# Shaping a nanobody for an acidic helix and its neighboring loops

How does a protein grip a surface where carboxylates alternate with small hydrophobic patches? Acidic groups need partners when they give up water, while exposed valines and prolines call for a close nonpolar fit. That is the problem posed by a site of helices and loops on a DUF4219 domain-containing protein from the rust fungus Austropuccinia psidii MF-1.

The target: MNNNDQSNGLQKIIPILTDNNYLEWKLRMIIFLKQRRLYQYCLKQCVPGDGETQTPAVEAKVVDANVEACGIITNFLDSRMFSALITSEEITQNSFLLWNKVNERFASSLFNSKA

The starting nanobody: QVQLQESGGGLVQAGGSLRLSCAASGSISNIVGMGWYRQAPGKEREFVAGIYKAFGIRYADSVKGRFTISRDNAKNTVYLQMNSLKPEDTAVYYCAVRELGYDDPIGYYYSTDFYWGQGTQVTVSS

A model of the two together, with the target as the first chain:
């Protein structure tokens, strides 16, 4: 697919998420996920079997998008961040839950890094 | 590597019940979901019910309240209890397993692999 070729170029600029670079990581990750048309699955819980997901092709698309988005997000976590965020197999297959878990970790002053 | 064996299909009168079974064997390490699909003659295969690690139990609208999916984890077997059957439920029913796969060698992307059973015929007469 032509979109995949363009998206591969952008992934090279995403940093590995640490305590010190959340805002840069987040903005670059959003751009990459949008280019792959995956960001929508991070914003809203999309589940198999709801209305429009009645064929295997459409059902596969929802499931595959969640799995792919999670794979992309997790590949840009260091080992410590991965261990802190990936606490169950469920979280690696639900991009809405994973995205919210990352954002929640950095929403509290207790977890924010200091410049 | 996953092999699926379906059973339980047959002929039944409208209003009747059938229970389908699907036994999964082979190396099953990263299951995303297991479920049932069906295909009536001349129509596309459609989702019926599934058990997903991340999404729980899901049903197509056309079967909610009549069909119940369940799983025996010890036997790697998924069941579909079909009650209040209608002629419209006549189809070949396929079991499927979704396993987590990797189809990008640079390691940034994941997908799922479908494994399908051979199907079992369900015929509901009026």
């Amino acid at each position: 697919m032509n979109n995949n070729d363009q998206s591969n170029g952008l992934q090279k600029i995403i940093p590995i998420l640490t305590d010190n670079n959340y805002l840069e990581w987040k903005l670059r990750m959003i751009i990459f996920l949008k280019q792959r048309r995956l960001y929508q699955y991070c914003l809203k819980q999309c589940v198999p079997g709801d209305g429009e997901t009645q064929t295997p092709a459409v059902e596969a698309k929802v499931v595959d998008a969640n799995v792919e988005a999670c794979g992309i997000i997790t590949n840009f976590l260091d080992s410590r961040m991965f261990s802190a965020l990936i606490t169950s197999e469920e979280i690696t297959q639900n991009s809405f839950l994973l995205w919210n878990k990352v954002n929640e970790r950095f929403a509290s002053s207790l977890f924010n890094s200091k410049a | 590597q996953v092999q699926l064996q379906e059973s339980g299909g047959g002929l039944v009168q409208a209003g009747g019940s059938l229970r389908l079974s699907c036994a999964a064997s082979g190396s099953i390490s990263n299951i995303v979901g297991m479920g049932w699909y069906r295909q009536a003659p001349g129509k596309e295969r459609e989702f019926v019910a599934g058990i997903y690690k991340a999404f729980g139990i899901r049903y197509a609208d056309s079967v909610k309240g009549r069909f119940t999916i369940s799983r025996d984890n010890a036997k790697n077997t998924v069941y579909l209890q079909m009650n209040s059957l209608k002629p419209e439920d006549t189809a070949v029913y396929y079991c499927a397993v979704r396993e987590l796969g990797y189809d990008d060698p640079i390691g940034y992307y994941y997908s799922t692999d479908f494994y399908w059973g051979q199907g079992t015929q369900v015929t509901v007469s009026s």

All structures here are predictions, and every effect on binding is computed from their interfaces rather than measured. Numbering runs sequentially along each chain, not by an antibody scheme.

At the start, the nanobody's CDR2 meets the target's loop around Pro48 and the region of Gln93, its framework covers the target's Pro56, and CDR3 follows the helix carrying Glu59 and Asp64. We mutate only the nanobody and compare each variant with the working design, the best so far.

## 1. Positions 54 and 110

A54V+Y110N ranks far worse than the start. In CDR2, Ala54 sits against the target's Gln93 and Asn94; in CDR3, Tyr110 covers its Val67 and Gly71. The variant cannot be placed reliably, so we can only infer that valine crowds the first spot or asparagine leaves the second bare.

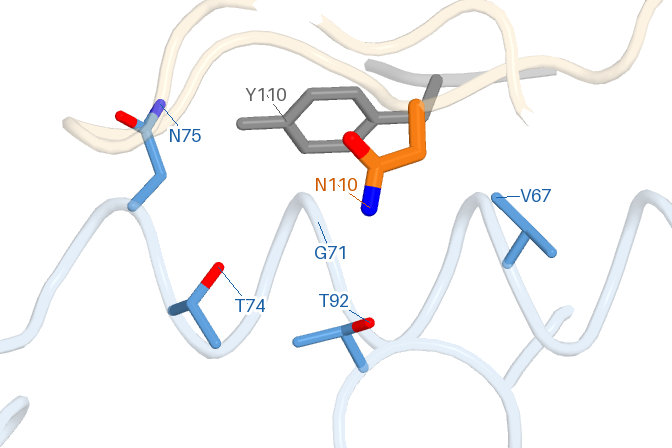
Y110N near the target's Val67, Gly71 and Asn75, with the old side chain gray, the new one orange and target residues blue. Here and below, any dashes link polar atoms that lie close in one sampled model; the text counts only contacts that most of the models share.

## 2. Positions 108 and 109

Y108F+Y109E leaves predicted affinity about level. Phe108 in CDR3 keeps the tyrosine's contacts with the target's Asn75 and Phe76, suggesting that the hydroxyl is dispensable. Glu109 only grazes the target's Glu68, a like charge, where tyrosine rested against it. We keep the starting design.

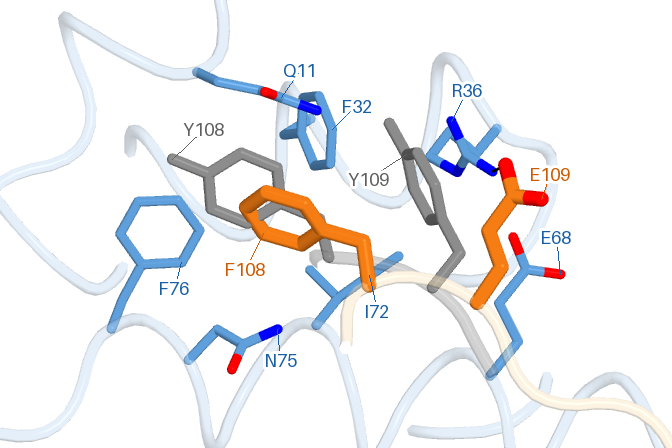
Y108F+Y109E with the target's Glu68, Asn75 and Phe76.

## 3. Positions 59, 98, 100 and 112

With Y59H+R98Y+L100V+T112Y, predicted affinity is far lower, and no dependable pose emerges. The nanobody's Tyr59 and Leu100 are peripheral. Its Arg98, however, forms salt bridges with the target's Glu59 and Asp64, and its Thr112 hydrogen-bonds to Asp64. Bulky neutral rings may serve those acids poorly, though four mutations share the blame.

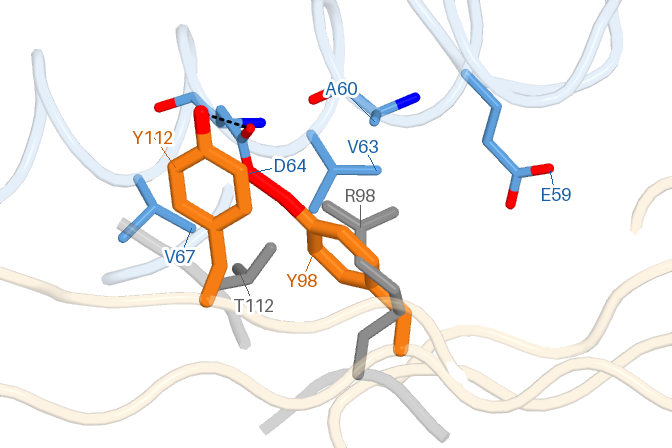
R98Y+T112Y beside the target's Glu59, Val63 and Asp64.

## 4. Positions 52 and 53

Y52T+K53N ranks far worse. In CDR2, Tyr52 lies against the target's Pro48, Glu59 and Val63 and hydrogen-bonds to Glu59, while Lys53 pairs with its Glu89. The new arrangement is uncertain, but threonine probably lacks the reach, and asparagine has no charge for a salt bridge.

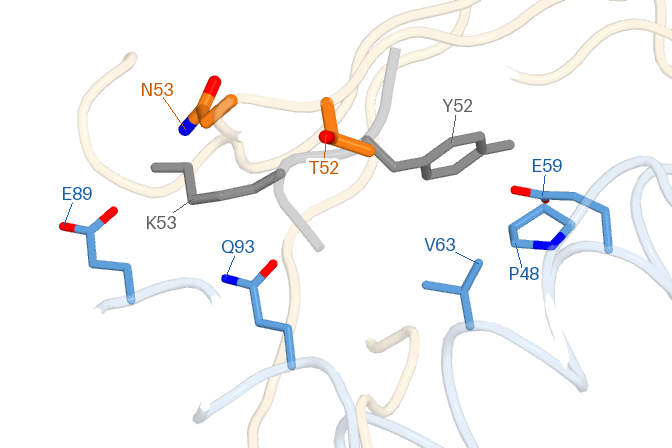
Y52T+K53N laid onto the earlier pose, with the target's Pro48, Glu59 and Glu89.

## 5. Positions 52 and 108

Predicted affinity is lower for Y52R+Y108K. Arginine could in principle pair with the target's Glu59, yet the variant finds no convincing pose. Both mutations trade a ring for a flexible, charged chain, which may fit less well against the target's Pro48 and Phe76.

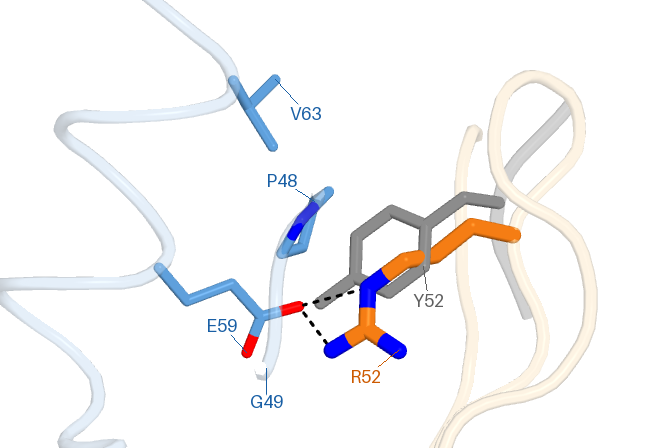
Y52R near the target's Pro48, Glu59 and Val63.

## 6. Positions 52, 100, 107 and 110

Y52F+L100K+G107H+Y110N ranks worse, with its placement unresolved. Phe52 lacks the hydroxyl for the target's Glu59. In CDR3, lysine brings charge near the target's Val67, asparagine removes a ring from the same patch, and histidine replaces a glycine whose backbone bonds to the target's Asn75. We cannot separate these effects.

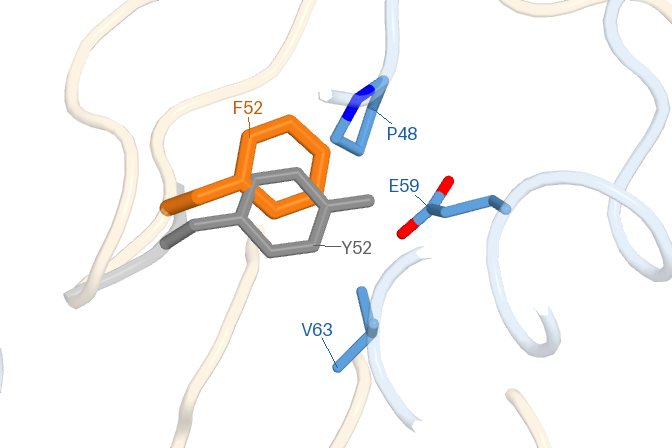
Y52F with the target's Pro48, Glu59 and Val63.

## 7. Positions 52 and 114

For Y52N+F114L, predicted affinity is far lower, and the pose is unreliable. Asparagine can donate a hydrogen bond, but is probably too short to span the target's Pro48 and Glu59 as tyrosine does. Leucine replaces a CDR3 ring that rests on the target's Ala60.

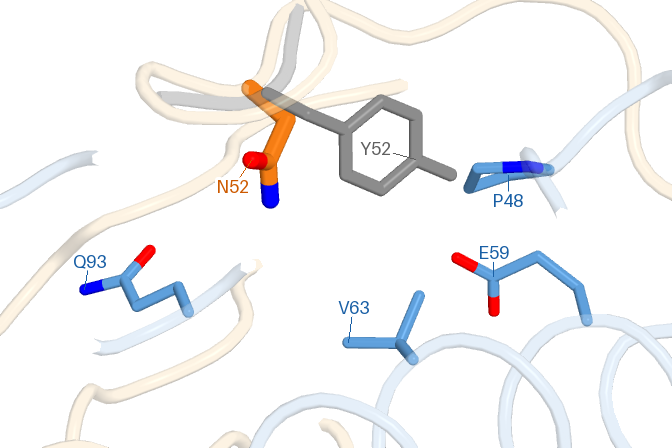
Y52N superposed on the earlier pose, near the target's Pro48, Glu59 and Val63.

## 8. Positions 112 and 114

T112S+F114L ranks better and becomes the working design. Ser112 keeps both of threonine's hydrogen bonds to the target's Asp64, including the backbone one. Leu114 meets the target's Pro56 instead of Ala60. The nanobody's Arg98 gains a bond to the Pro56 backbone and loses its Asp64 salt bridge.

Smaller side chains may let CDR3 settle differently against the helix. Since F114L is tolerated here, Y52N looks the likelier cause of the previous result.

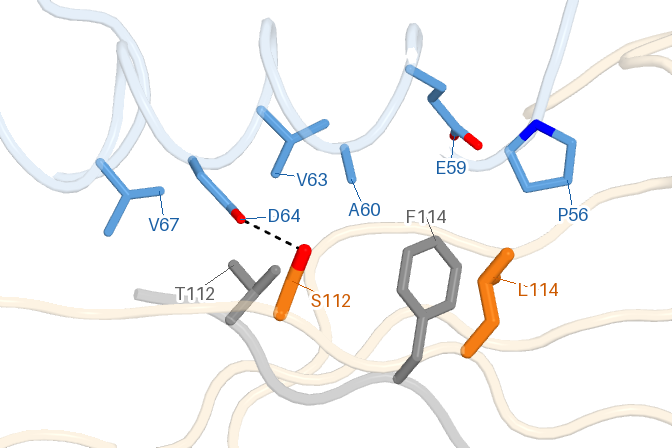
T112S+F114L along the target's Pro56, Ala60 and Asp64.

## 9. Positions 52 and 107

Y52F+G107L lowers predicted affinity. Phe52 still contacts the target's Pro48 and Glu59, but the hydrogen bond to Glu59 is gone. Leu107 finds no lasting partner, where glycine brushed the target's Asn75. The missing bond is a plausible cause, although replacing glycine may also strain CDR3.

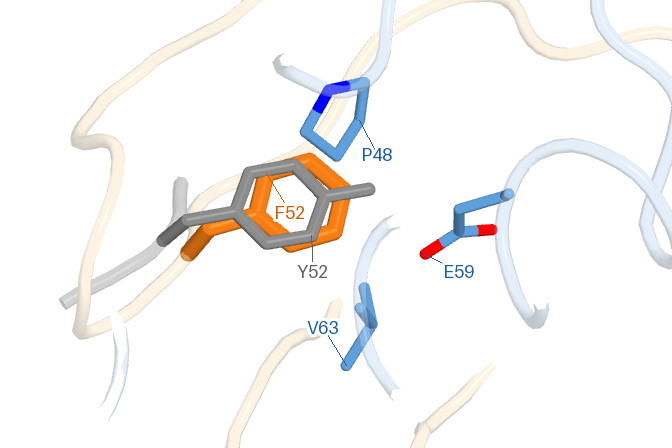
Y52F beside the target's Pro48, Glu59 and Val63.

## 10. Positions 55 and 100

F55G+L100H ranks far worse and yields no trustworthy complex. Phe55 in CDR2 fits among the target's Val47, Pro48, Asn66 and Asn94, and glycine would leave that space empty. Histidine also puts a more polar group where Leu100 now meets the target's Val67. Either change could cost nonpolar contact.

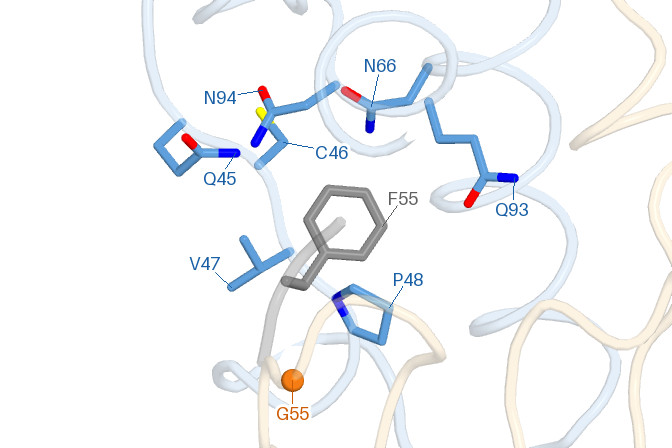
F55G laid onto the earlier pose, among the target's Val47, Pro48, Asn66 and Asn94.

## 11. Positions 58, 108, 111 and 112

Predicted affinity is far lower with R58Y+Y108K+S111Y+S112N. Tyr58 in CDR2 keeps arginine's contact with the target's Val47 but loses Pro48. In CDR3, Lys108 gives up the target's Asn75, Tyr111 finds no stable partner, and Asn112 retains a hydrogen bond to the target's Asp64 but loses the backbone one. These losses may add up.

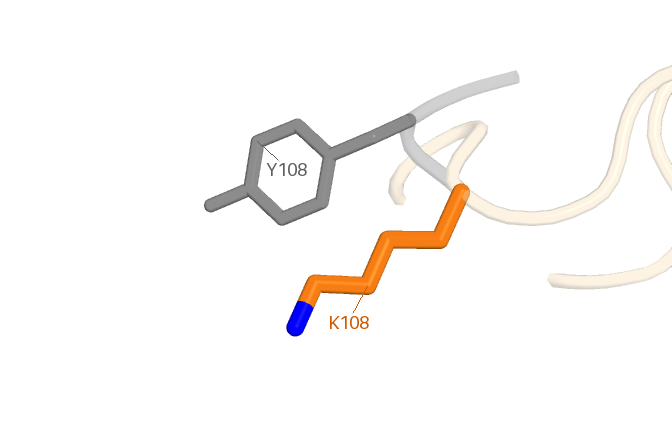
Y108K with the old nanobody laid onto the new pose, and no target residue near enough to draw.

## 12. Positions 55 and 105

F55W+P105S ranks better, and we carry both mutations forward. Trp55 keeps the target's Val47, Pro48 and Asn66, and reaches Gln93 in place of Asn94. In CDR1, Ile31 gains a backbone hydrogen bond to Gln93, although a few contacts elsewhere disappear.

The larger ring plausibly fills this space more fully. Neither proline nor serine at CDR3 position 105 holds a target contact, but an effect through loop shape remains possible.

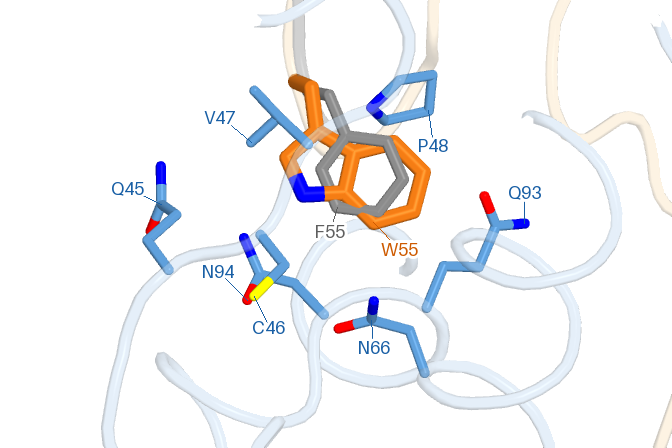
F55W amid the target's Val47, Pro48, Asn66 and Gln93.

## 13. Positions 101 and 106

G101V+I106L ranks about the same, so the working design stays. Neither new CDR3 side chain engages the target, and the original Ile106 only skimmed its Asn75. Small gains and losses elsewhere appear to cancel.

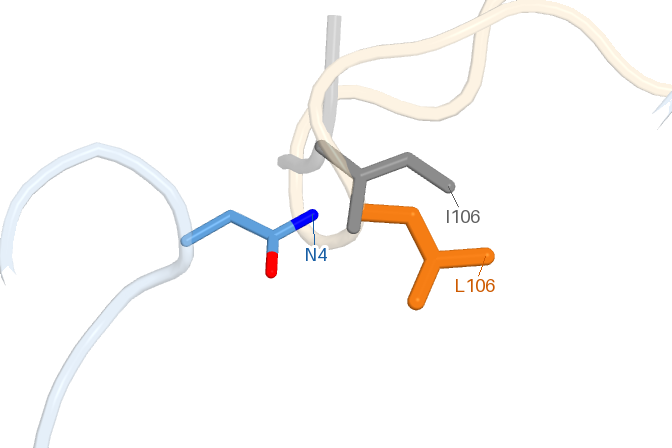
I106L with the target's Asn4.

## 14. Positions 58 and 104

R58Y+D104G gives far lower predicted affinity. Tyr58 still touches the target's Val47, but the arginine's salt bridge to its Asp50 is lost. Position 104 in CDR3 has no regular contact before or after. Both variants containing R58Y fare badly, which points to the arginine without isolating it.

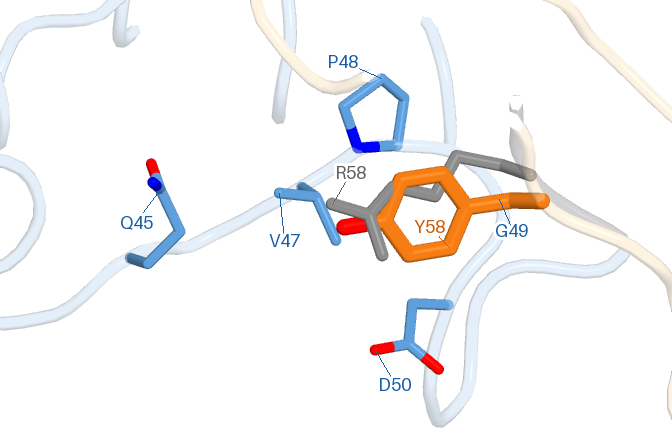
R58Y next to the target's Val47, Pro48 and Asp50.

## 15. Positions 52 and 109

Y52W+Y109F ranks far worse. Trp52 adds the target's Val63 to its contacts but loses the hydrogen bond to Glu59, and the nanobody's Ile31 loses its bond to Gln93. Phe109 settles against the target's Val67, which tyrosine only grazed. Extra nonpolar contact apparently cannot make up for the missing bonds.

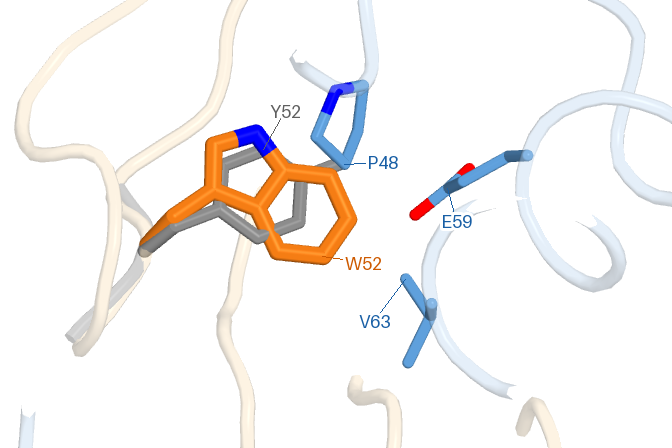
Y52W against the target's Pro48, Glu59 and Val63.

## 16. Positions 99, 101, 103 and 113

E99R+G101V+D103S+D113R raises predicted affinity and gives us a new working design. None of these CDR3 positions contacts the target consistently, before or after. Elsewhere, the nanobody's Ser111 gains a hydrogen bond to the target's Asp64, and framework Glu46 meets the target's Thr53.

Direct contacts explain little here. Removing three acids and adding two arginines shifts the net charge by five units, which may suit this acidic surface. A change in loop shape is also possible.

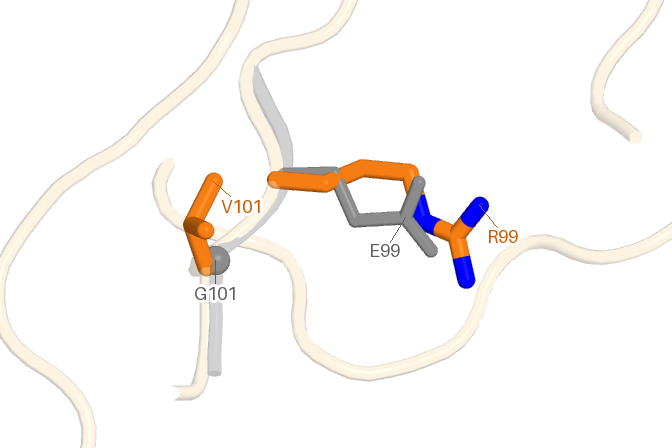
E99R+G101V, with no target residue close enough to be drawn.

## 17. Positions 31, 53, 106 and 114

I31L+K53H+I106H+L114H ranks worse. Leu31 preserves the backbone bond to the target's Gln93, His106 stays peripheral, and His114 remains on the target's Pro56. His53 touches the target's Glu89, Glu90 and Gln93 and bonds to the Glu90 backbone, but lysine's salt bridge to Glu89 disappears. Histidine, largely neutral, may be a poor substitute there. The nanobody's Ser111 also loses its bond to Asp64.

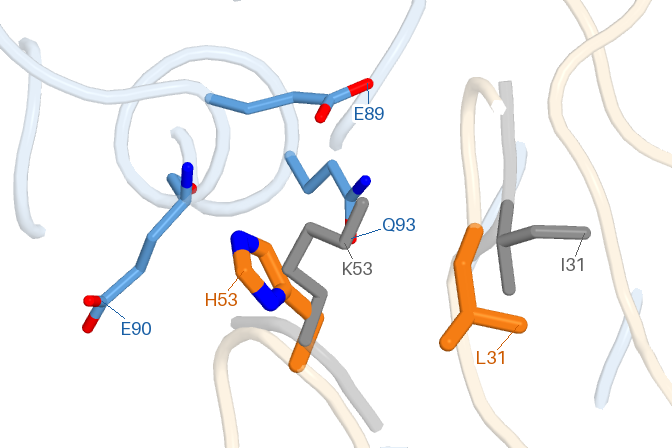
K53H+I31L near the target's Glu89, Glu90 and Gln93.

## 18. Positions 54 and 59

With A54R+Y59F, predicted affinity is lower. Arg54 forms hydrogen bonds to the target's Gln45, Asn66 and Asn94, but gives up alanine's contacts with Glu90 and Gln93, and the nanobody's Ile31 loses its Gln93 bond. Phe59 loses a marginal contact with the target's Gly49. The long arginine may disturb a close fit more than its new bonds repay.

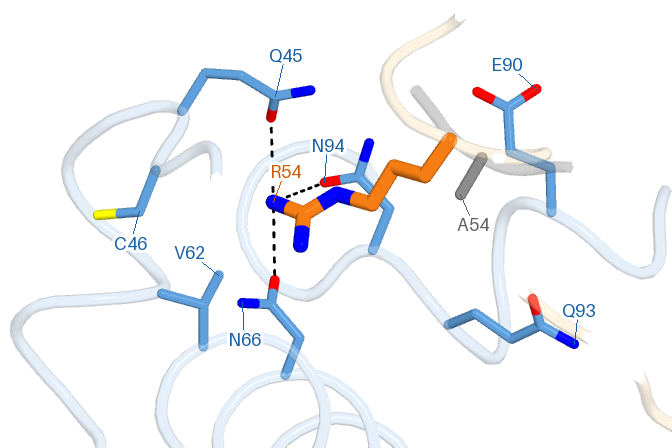
A54R among the target's Gln45, Asn66, Gln93 and Asn94.

## What this target asks of a binder

The best design is variant 16, carrying F55W+E99R+G101V+D103S+P105S+T112S+D113R+F114L. It ranks far better than the start, and its interface is predicted with confidence.

Its sequence: QVQLQESGGGLVQAGGSLRLSCAASGSISNIVGMGWYRQAPGKEREFVAGIYKAWGIRYADSVKGRFTISRDNAKNTVYLQMNSLKPEDTAVYYCAVRRLVYSDSIGYYYSSRLYWGQGTQVTVSS

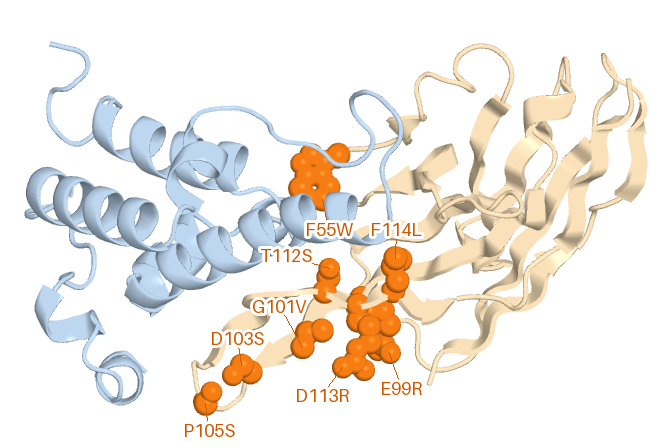
The final complex, with the target pale blue, the nanobody pale orange and side chains that differ from the start as orange spheres.

Because mutations came in groups, preferences at single positions remain inferences. In CDR2, the predictions favor Tyr52, whose ring covers the target's Pro48 while its hydroxyl reaches Glu59; every variant replacing it ranks worse. They favor a small residue at 54, a large aromatic at 55, and Lys53 and Arg58 opposite the target's Glu89 and Asp50.

In CDR3, they favor Arg98 against the target's Glu59, small hydroxyl side chains at 111 and 112 for its Asp64, and leucine at 114 for its Pro56. Leu100 and a ring at 108 cover the helix farther along, and a more positive loop appears helpful. The framework's Tyr37, Arg45, Phe47 and Trp116 complete the interface around the target's Gln54 to Glu59, though no variant tests them.

The predictions argue against emptying position 55, adding bulk at 54 or 112, and trading the salt bridges or Tyr52's hydrogen bond for extra contact. The favored binder gives the target's acids suitable partners and fits its nonpolar patches closely.